Interviewer: The starting design is a 74-residue minibinder against a DUF4406 domain-containing protein from Gammaproteobacteria.

Target: MASFTIYGRHDKARGGNQNDRGGIGLKKIYIAGPMTGLPEFNKPQFFKAEFKLKCENYTVLNPAILPDGLEHHEYMEICLPMVRVSDAVYMLKGWERSRGANMEHDYAMDIGLEVIYEC

Starting design: DEEKQKEQREFWRKVIEEMYDLAPEYDILSDEENRELKKMFREAFDTDDYEEQQRKIKNFIKSFFSILEKKRKQ

How does it sit?

Designer: Every structure and binding outcome here is a prediction from modelling, not a measurement. The binder's first and third helices lie against a target helix and its flanking loops. Binder W12, V15, M19, L22, F64, F65 and L68 cover a nonpolar strip formed by target P44, F47 and F51. Binder E18 and E69 make salt bridges to target K48 and K54, respectively, and binder Y50 hydrogen-bonds to target E40.

Interviewer: With the binder mutations Q8K and A23F, is the design predicted to hold on as well as before?

Designer: No, far less well. Q8 rests against target P39 and E40, while A23 only grazes target F51. After the change, no reliable bound arrangement emerges. Either larger side chain might crowd the interface, but their effects can't be separated.

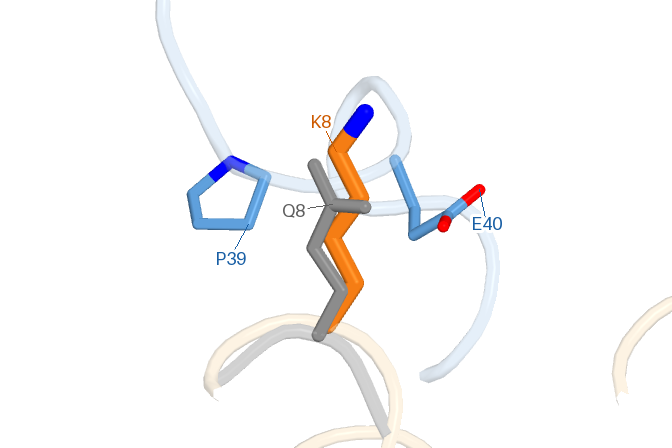
Q8K overlaid on the starting pose near target P39 and E40, with the old side chain gray, the new one orange and target residues blue. In every panel, a dashed line is a polar contact in that particular model; the text goes by what most predictions agree on, which may be fewer bonds.

Interviewer: Does W12Y with E18W retain less predicted affinity than the starting design?

Designer: Yes, much less, and its placement becomes uncertain. W12 spans target E40, P44 and F47, and E18 pairs with target K48. Tyrosine offers a smaller ring and tryptophan has no negative charge, so either mutation could be costly.

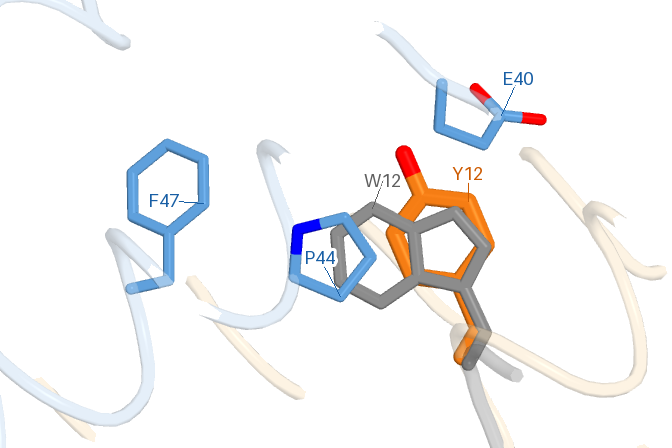
W12Y overlaid on the starting pose, with target E40, P44 and F47.

Interviewer: Rate I61L with R72K as positive, negative or null for predicted affinity.

Designer: Positive, most likely, and this becomes the current lead. L61 touches target F47 more lightly than I61. R72 hydrogen-bonds to the backbone of target Y58 but sits close to target K54, another positive charge; K72 only brushes both. Easing that repulsion may help, though neither mutation is tested alone. Binder Y26 also gains a hydrogen bond to target E56, and binder L68 reaches target C55.

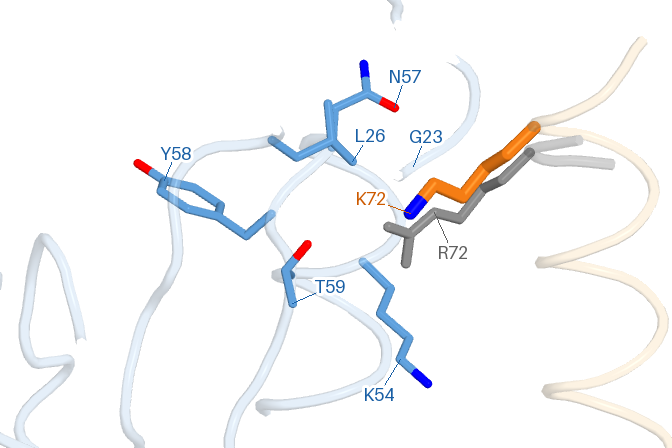
R72K among target L26, K54, N57 and Y58.

Interviewer: Could E18T give the binder a tighter hold?

Designer: No, a much looser one is predicted, with no dependable pose. E18 both lies along target K48 and pairs with its charge. Threonine is short and neutral, so losing that salt bridge is a likely cause. The earlier design containing E18W fits this reading.

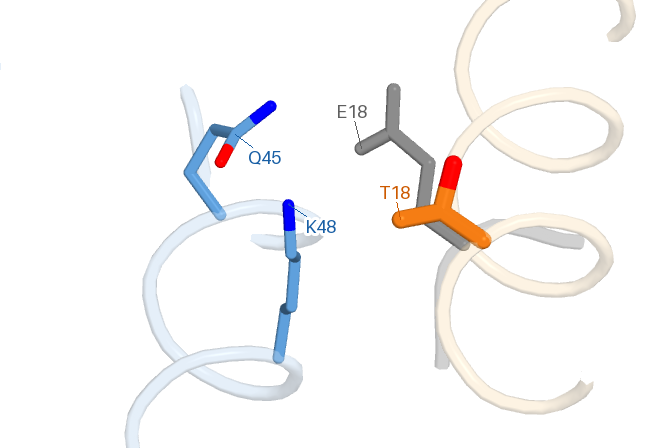
E18T overlaid on the lead's pose, beside target Q45 and K48.

Interviewer: Describe the predicted binding consequence of R9K.

Designer: Decline. Neither arginine nor lysine makes a lasting contact with the target here, and both are positive, so the contacts don't explain it.

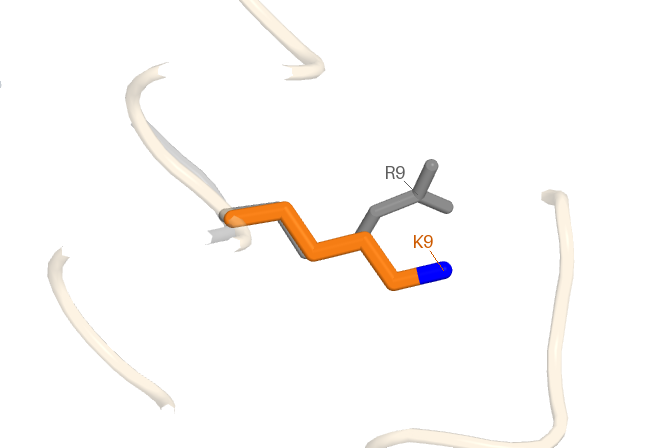
R9K, with no target residue near enough to draw.

Interviewer: With L68I and E69P, does the modelled binder still hold on as well?

Designer: No, it holds far less well and has no clear position on the target. In the current lead, L68 nestles against target F51 and C55, and E69 pairs with target K54. Proline removes that charge and tends to break helices, while isoleucine branches closer to the backbone than leucine. Either could contribute.

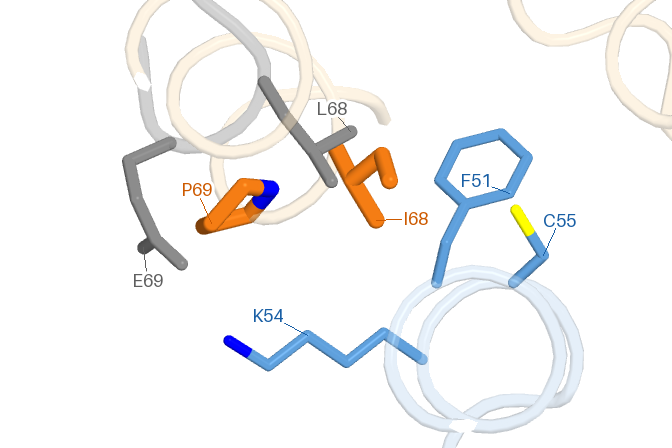
L68I and E69P, with target F51, K54 and C55.

Interviewer: Does Q8G retain less predicted affinity than the current lead?

Designer: No, it holds much more and takes over as the lead. Glutamine lies against target P39 and E40, whereas glycine barely reaches E40. Binder W12 now hydrogen-bonds to that glutamate, and binder L61 settles against target F47. Removing the side chain may let the helix seat better beside the target loop, which would also fit the poor showing of the design containing Q8K.

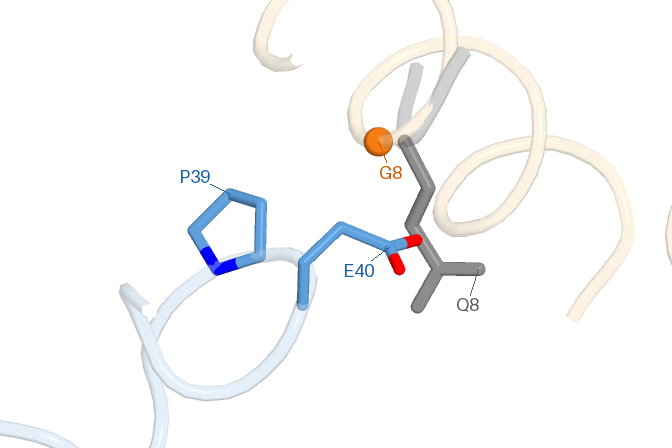
Q8G beside target P39 and E40.

Interviewer: How would you rate L22N for predicted affinity?

Designer: Strongly negative, most likely. Leucine covers part of the ring of target F51, and with asparagine no convincing complex forms. A shorter, polar amide is probably a poor partner for that aromatic surface.

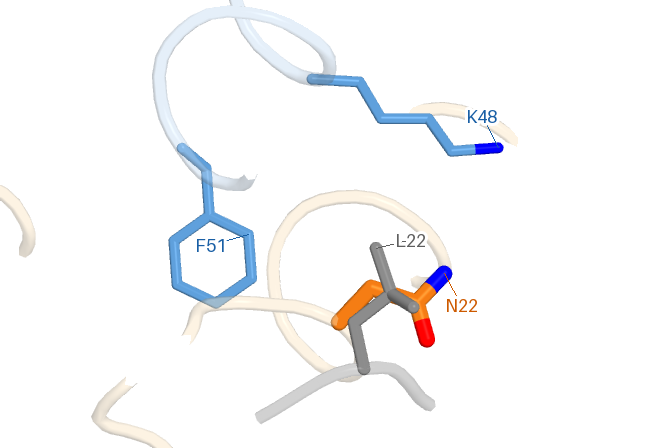
L22N overlaid on the lead's pose, near target K48 and F51.

Interviewer: Could F64I tighten the hold?

Designer: Yes, a tighter hold is predicted, so it joins the lead. Isoleucine meets target F51 just as phenylalanine does, and binder Y26 adds packing against target E56. The position seems to need no aromatic ring, and a smaller hydrophobic side chain may let its neighbours fit better.

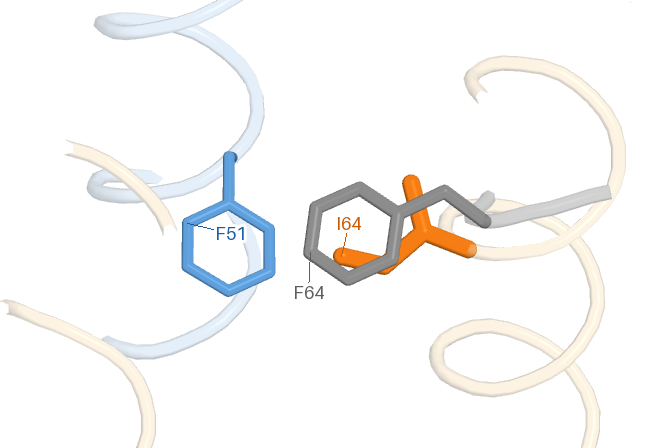
F64I against target F51.

Interviewer: What is the predicted effect of Q54K on the binder?

Designer: Decline. Binder Q54 just skims target E40. Lysine might seem a natural partner for that glutamate, yet it makes no steady target contact. Binder A23 and I28 pick up packing on target F51 and C55, respectively, so the contacts give no clear reason for the drop.

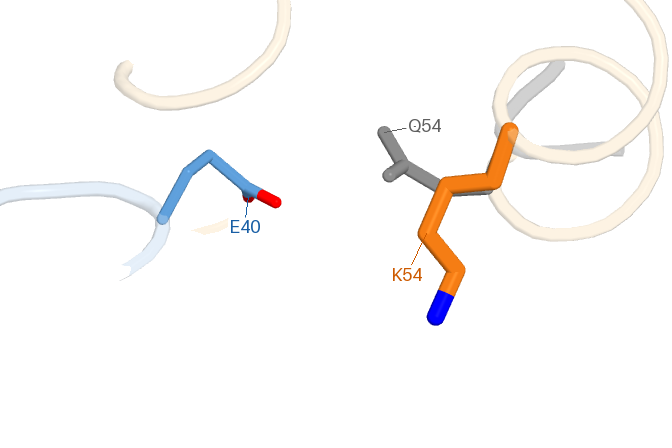
Binder Q54K near target E40.

Interviewer: Is a design with M19R and F65N expected to hold on as well as the current lead?

Designer: No, far less well, and its binding position is unresolved. M19 lies across target K48 and F51, while F65 touches target F47, E50, F51 and K54. Arginine brings positive charge near that K48, and asparagine gives up a broad nonpolar surface. Both are plausible causes.

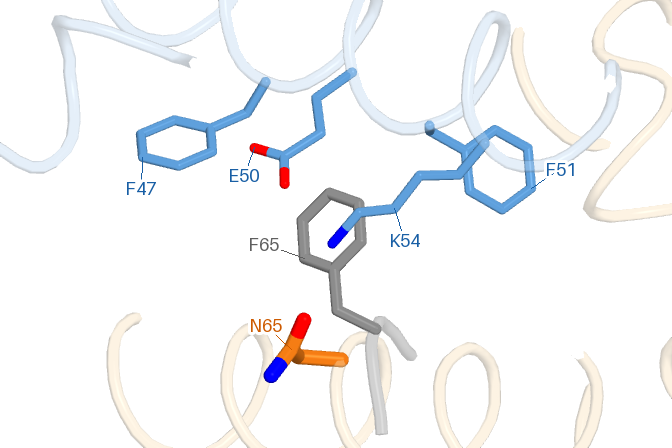
F65N overlaid on the lead's pose, with target F47, E50, F51 and K54.

Interviewer: Does V15N with L22A retain less predicted affinity?

Designer: Yes, far less, with no trustworthy pose. V15 sits against target P44 and K48, and L22 against target F51. One becomes polar and the other shrinks, probably leaving the strip poorly covered. That agrees with L22N, but V15N's own share is unknown.

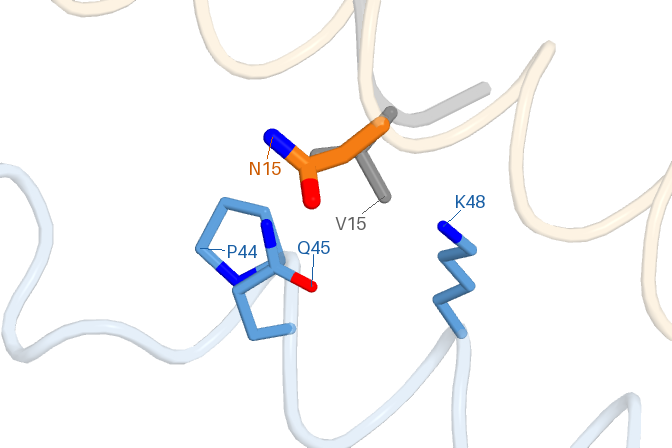
V15N overlaid on the lead's pose, near target P44, Q45 and K48.

Interviewer: Is W12Y with K72L positive, negative or null in the predictions?

Designer: Very negative, most likely. Tyrosine keeps contact with target E40 and P44, but loses tryptophan's reach to target K43 and F47 and its hydrogen bond to E40. L72 leans on target K54, giving up the hydrogen bond that K72 now makes to the backbone of target Y58. New packing by binder V15, L22 and A23 doesn't compensate. Both designs containing W12Y fare badly, which suggests tryptophan matters, though each has a second mutation.

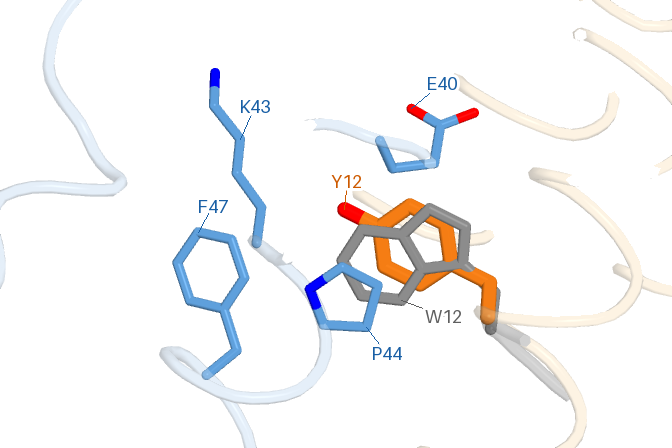
W12Y with target E40, K43, P44 and F47.

Interviewer: Might Y26V give a firmer grip?

Designer: No, the predicted grip is looser. Tyrosine reaches target C55 and E56 and hydrogen-bonds to the glutamate. Valine keeps neither contact, presumably because it is too short, and it has no hydroxyl to offer.

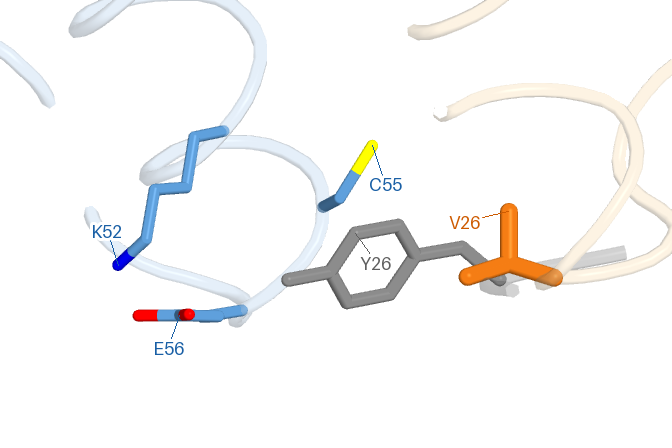
Y26V near target K52, C55 and E56.

Interviewer: Give me a verdict on the predicted change in binding with F11V and E69D.

Designer: None. The design comes out about level, so the current lead stays. V11 keeps phenylalanine's contacts with target P39 and P44 but loses target Q45. D69 preserves the salt bridge to target K54, suggesting that the charge matters more there than the length.

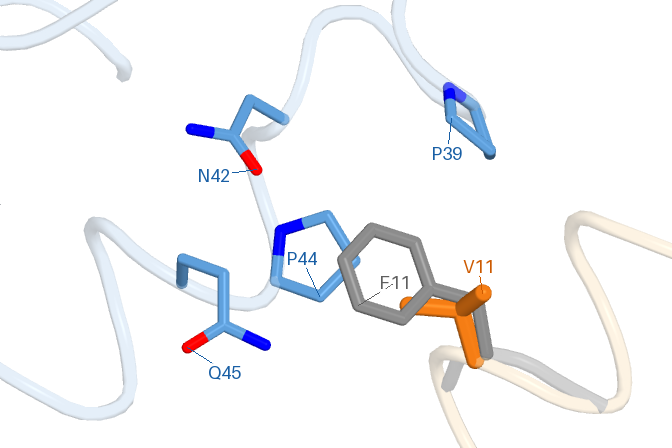
F11V near target P39, N42, P44 and Q45.

Interviewer: With F11A and Y20L, does the predicted hold match the current lead's?

Designer: Yes, and it is even better, so both mutations carry forward. A11 touches only target P44, dropping P39 and Q45. Neither tyrosine nor leucine at binder position 20 contacts the target steadily, and binder W12 loses its hydrogen bond to target E40. The contacts don't account for the gain, and neither mutation can claim it alone. As with F11V, the large ring looks dispensable.

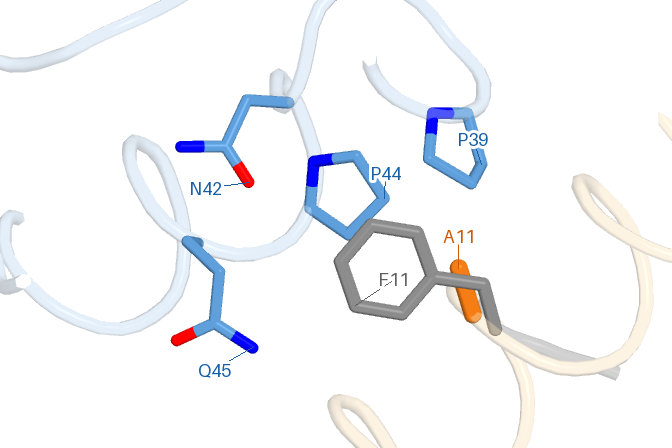
F11A near target P39, N42, P44 and Q45.

Interviewer: Does K6R retain less predicted affinity than the current lead?

Designer: No, about the same, and the lead is unchanged. The swap keeps the positive charge at a position where neither side chain engages the target consistently.

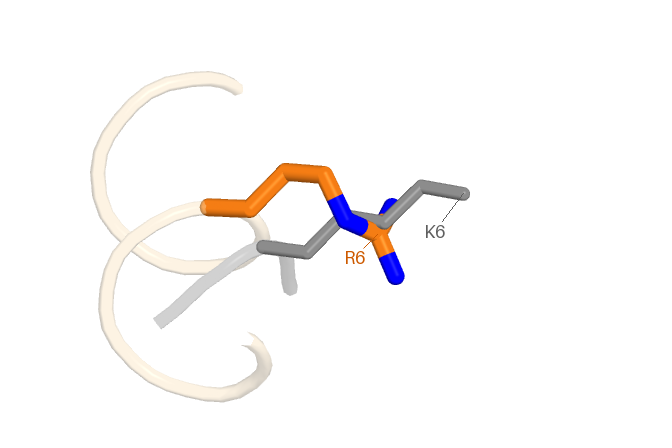
K6R, with no target residue within drawing range.

Interviewer: Which design comes out best overall?

Designer: The one carrying Q8G, F11A, Y20L, I61L, F64I and R72K. It is predicted to bind far better than the starting design, and its modelled interface is confident.

Final design: DEEKQKEGREAWRKVIEEMLDLAPEYDILSDEENRELKKMFREAFDTDDYEEQQRKIKNFLKSIFSILEKKKKQ

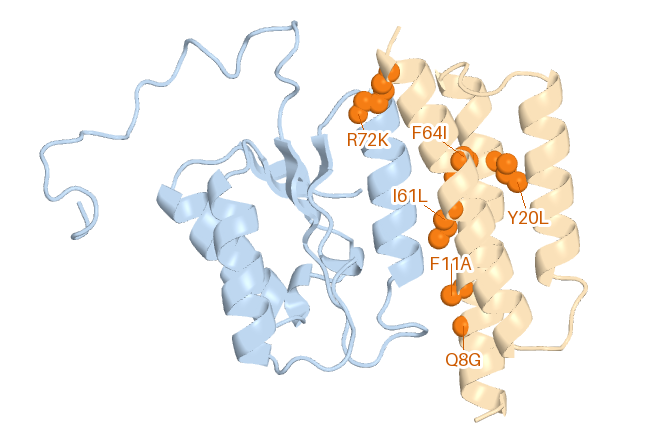
The whole final complex, with the target pale blue, the binder pale orange and side chains that differ from the start as orange spheres.

Interviewer: What does this target want from a binder?

Designer: The predictions favor hydrophobic coverage of target P44, F47 and F51. On the binder, that means tryptophan at 12, nonpolar side chains at 15, 19 and 68, leucine at 22, isoleucine at 64 and phenylalanine at 65. The evidence is most direct at 22 and 64, since the others change only in paired mutations.

Around that strip, they favor acidic partners for the target's lysines: binder E18 for target K48, and glutamate or aspartate at binder 69 for target K54. Binder Y26 supplies the reach and hydrogen bond to target E56, and binder Y50 keeps its bond to target E40, though that position is never varied. Beside the target loop at P39 and E40, small residues suit the binder, particularly glycine at 8, with alanine accepted at 11.

The predictions argue against polar replacements over the nonpolar strip, removing the charge at binder 18, shortening binder Y26 and, more tentatively, putting proline in the third helix. They also caution against assuming that more contact is better, since several gains come with smaller side chains that touch the target less.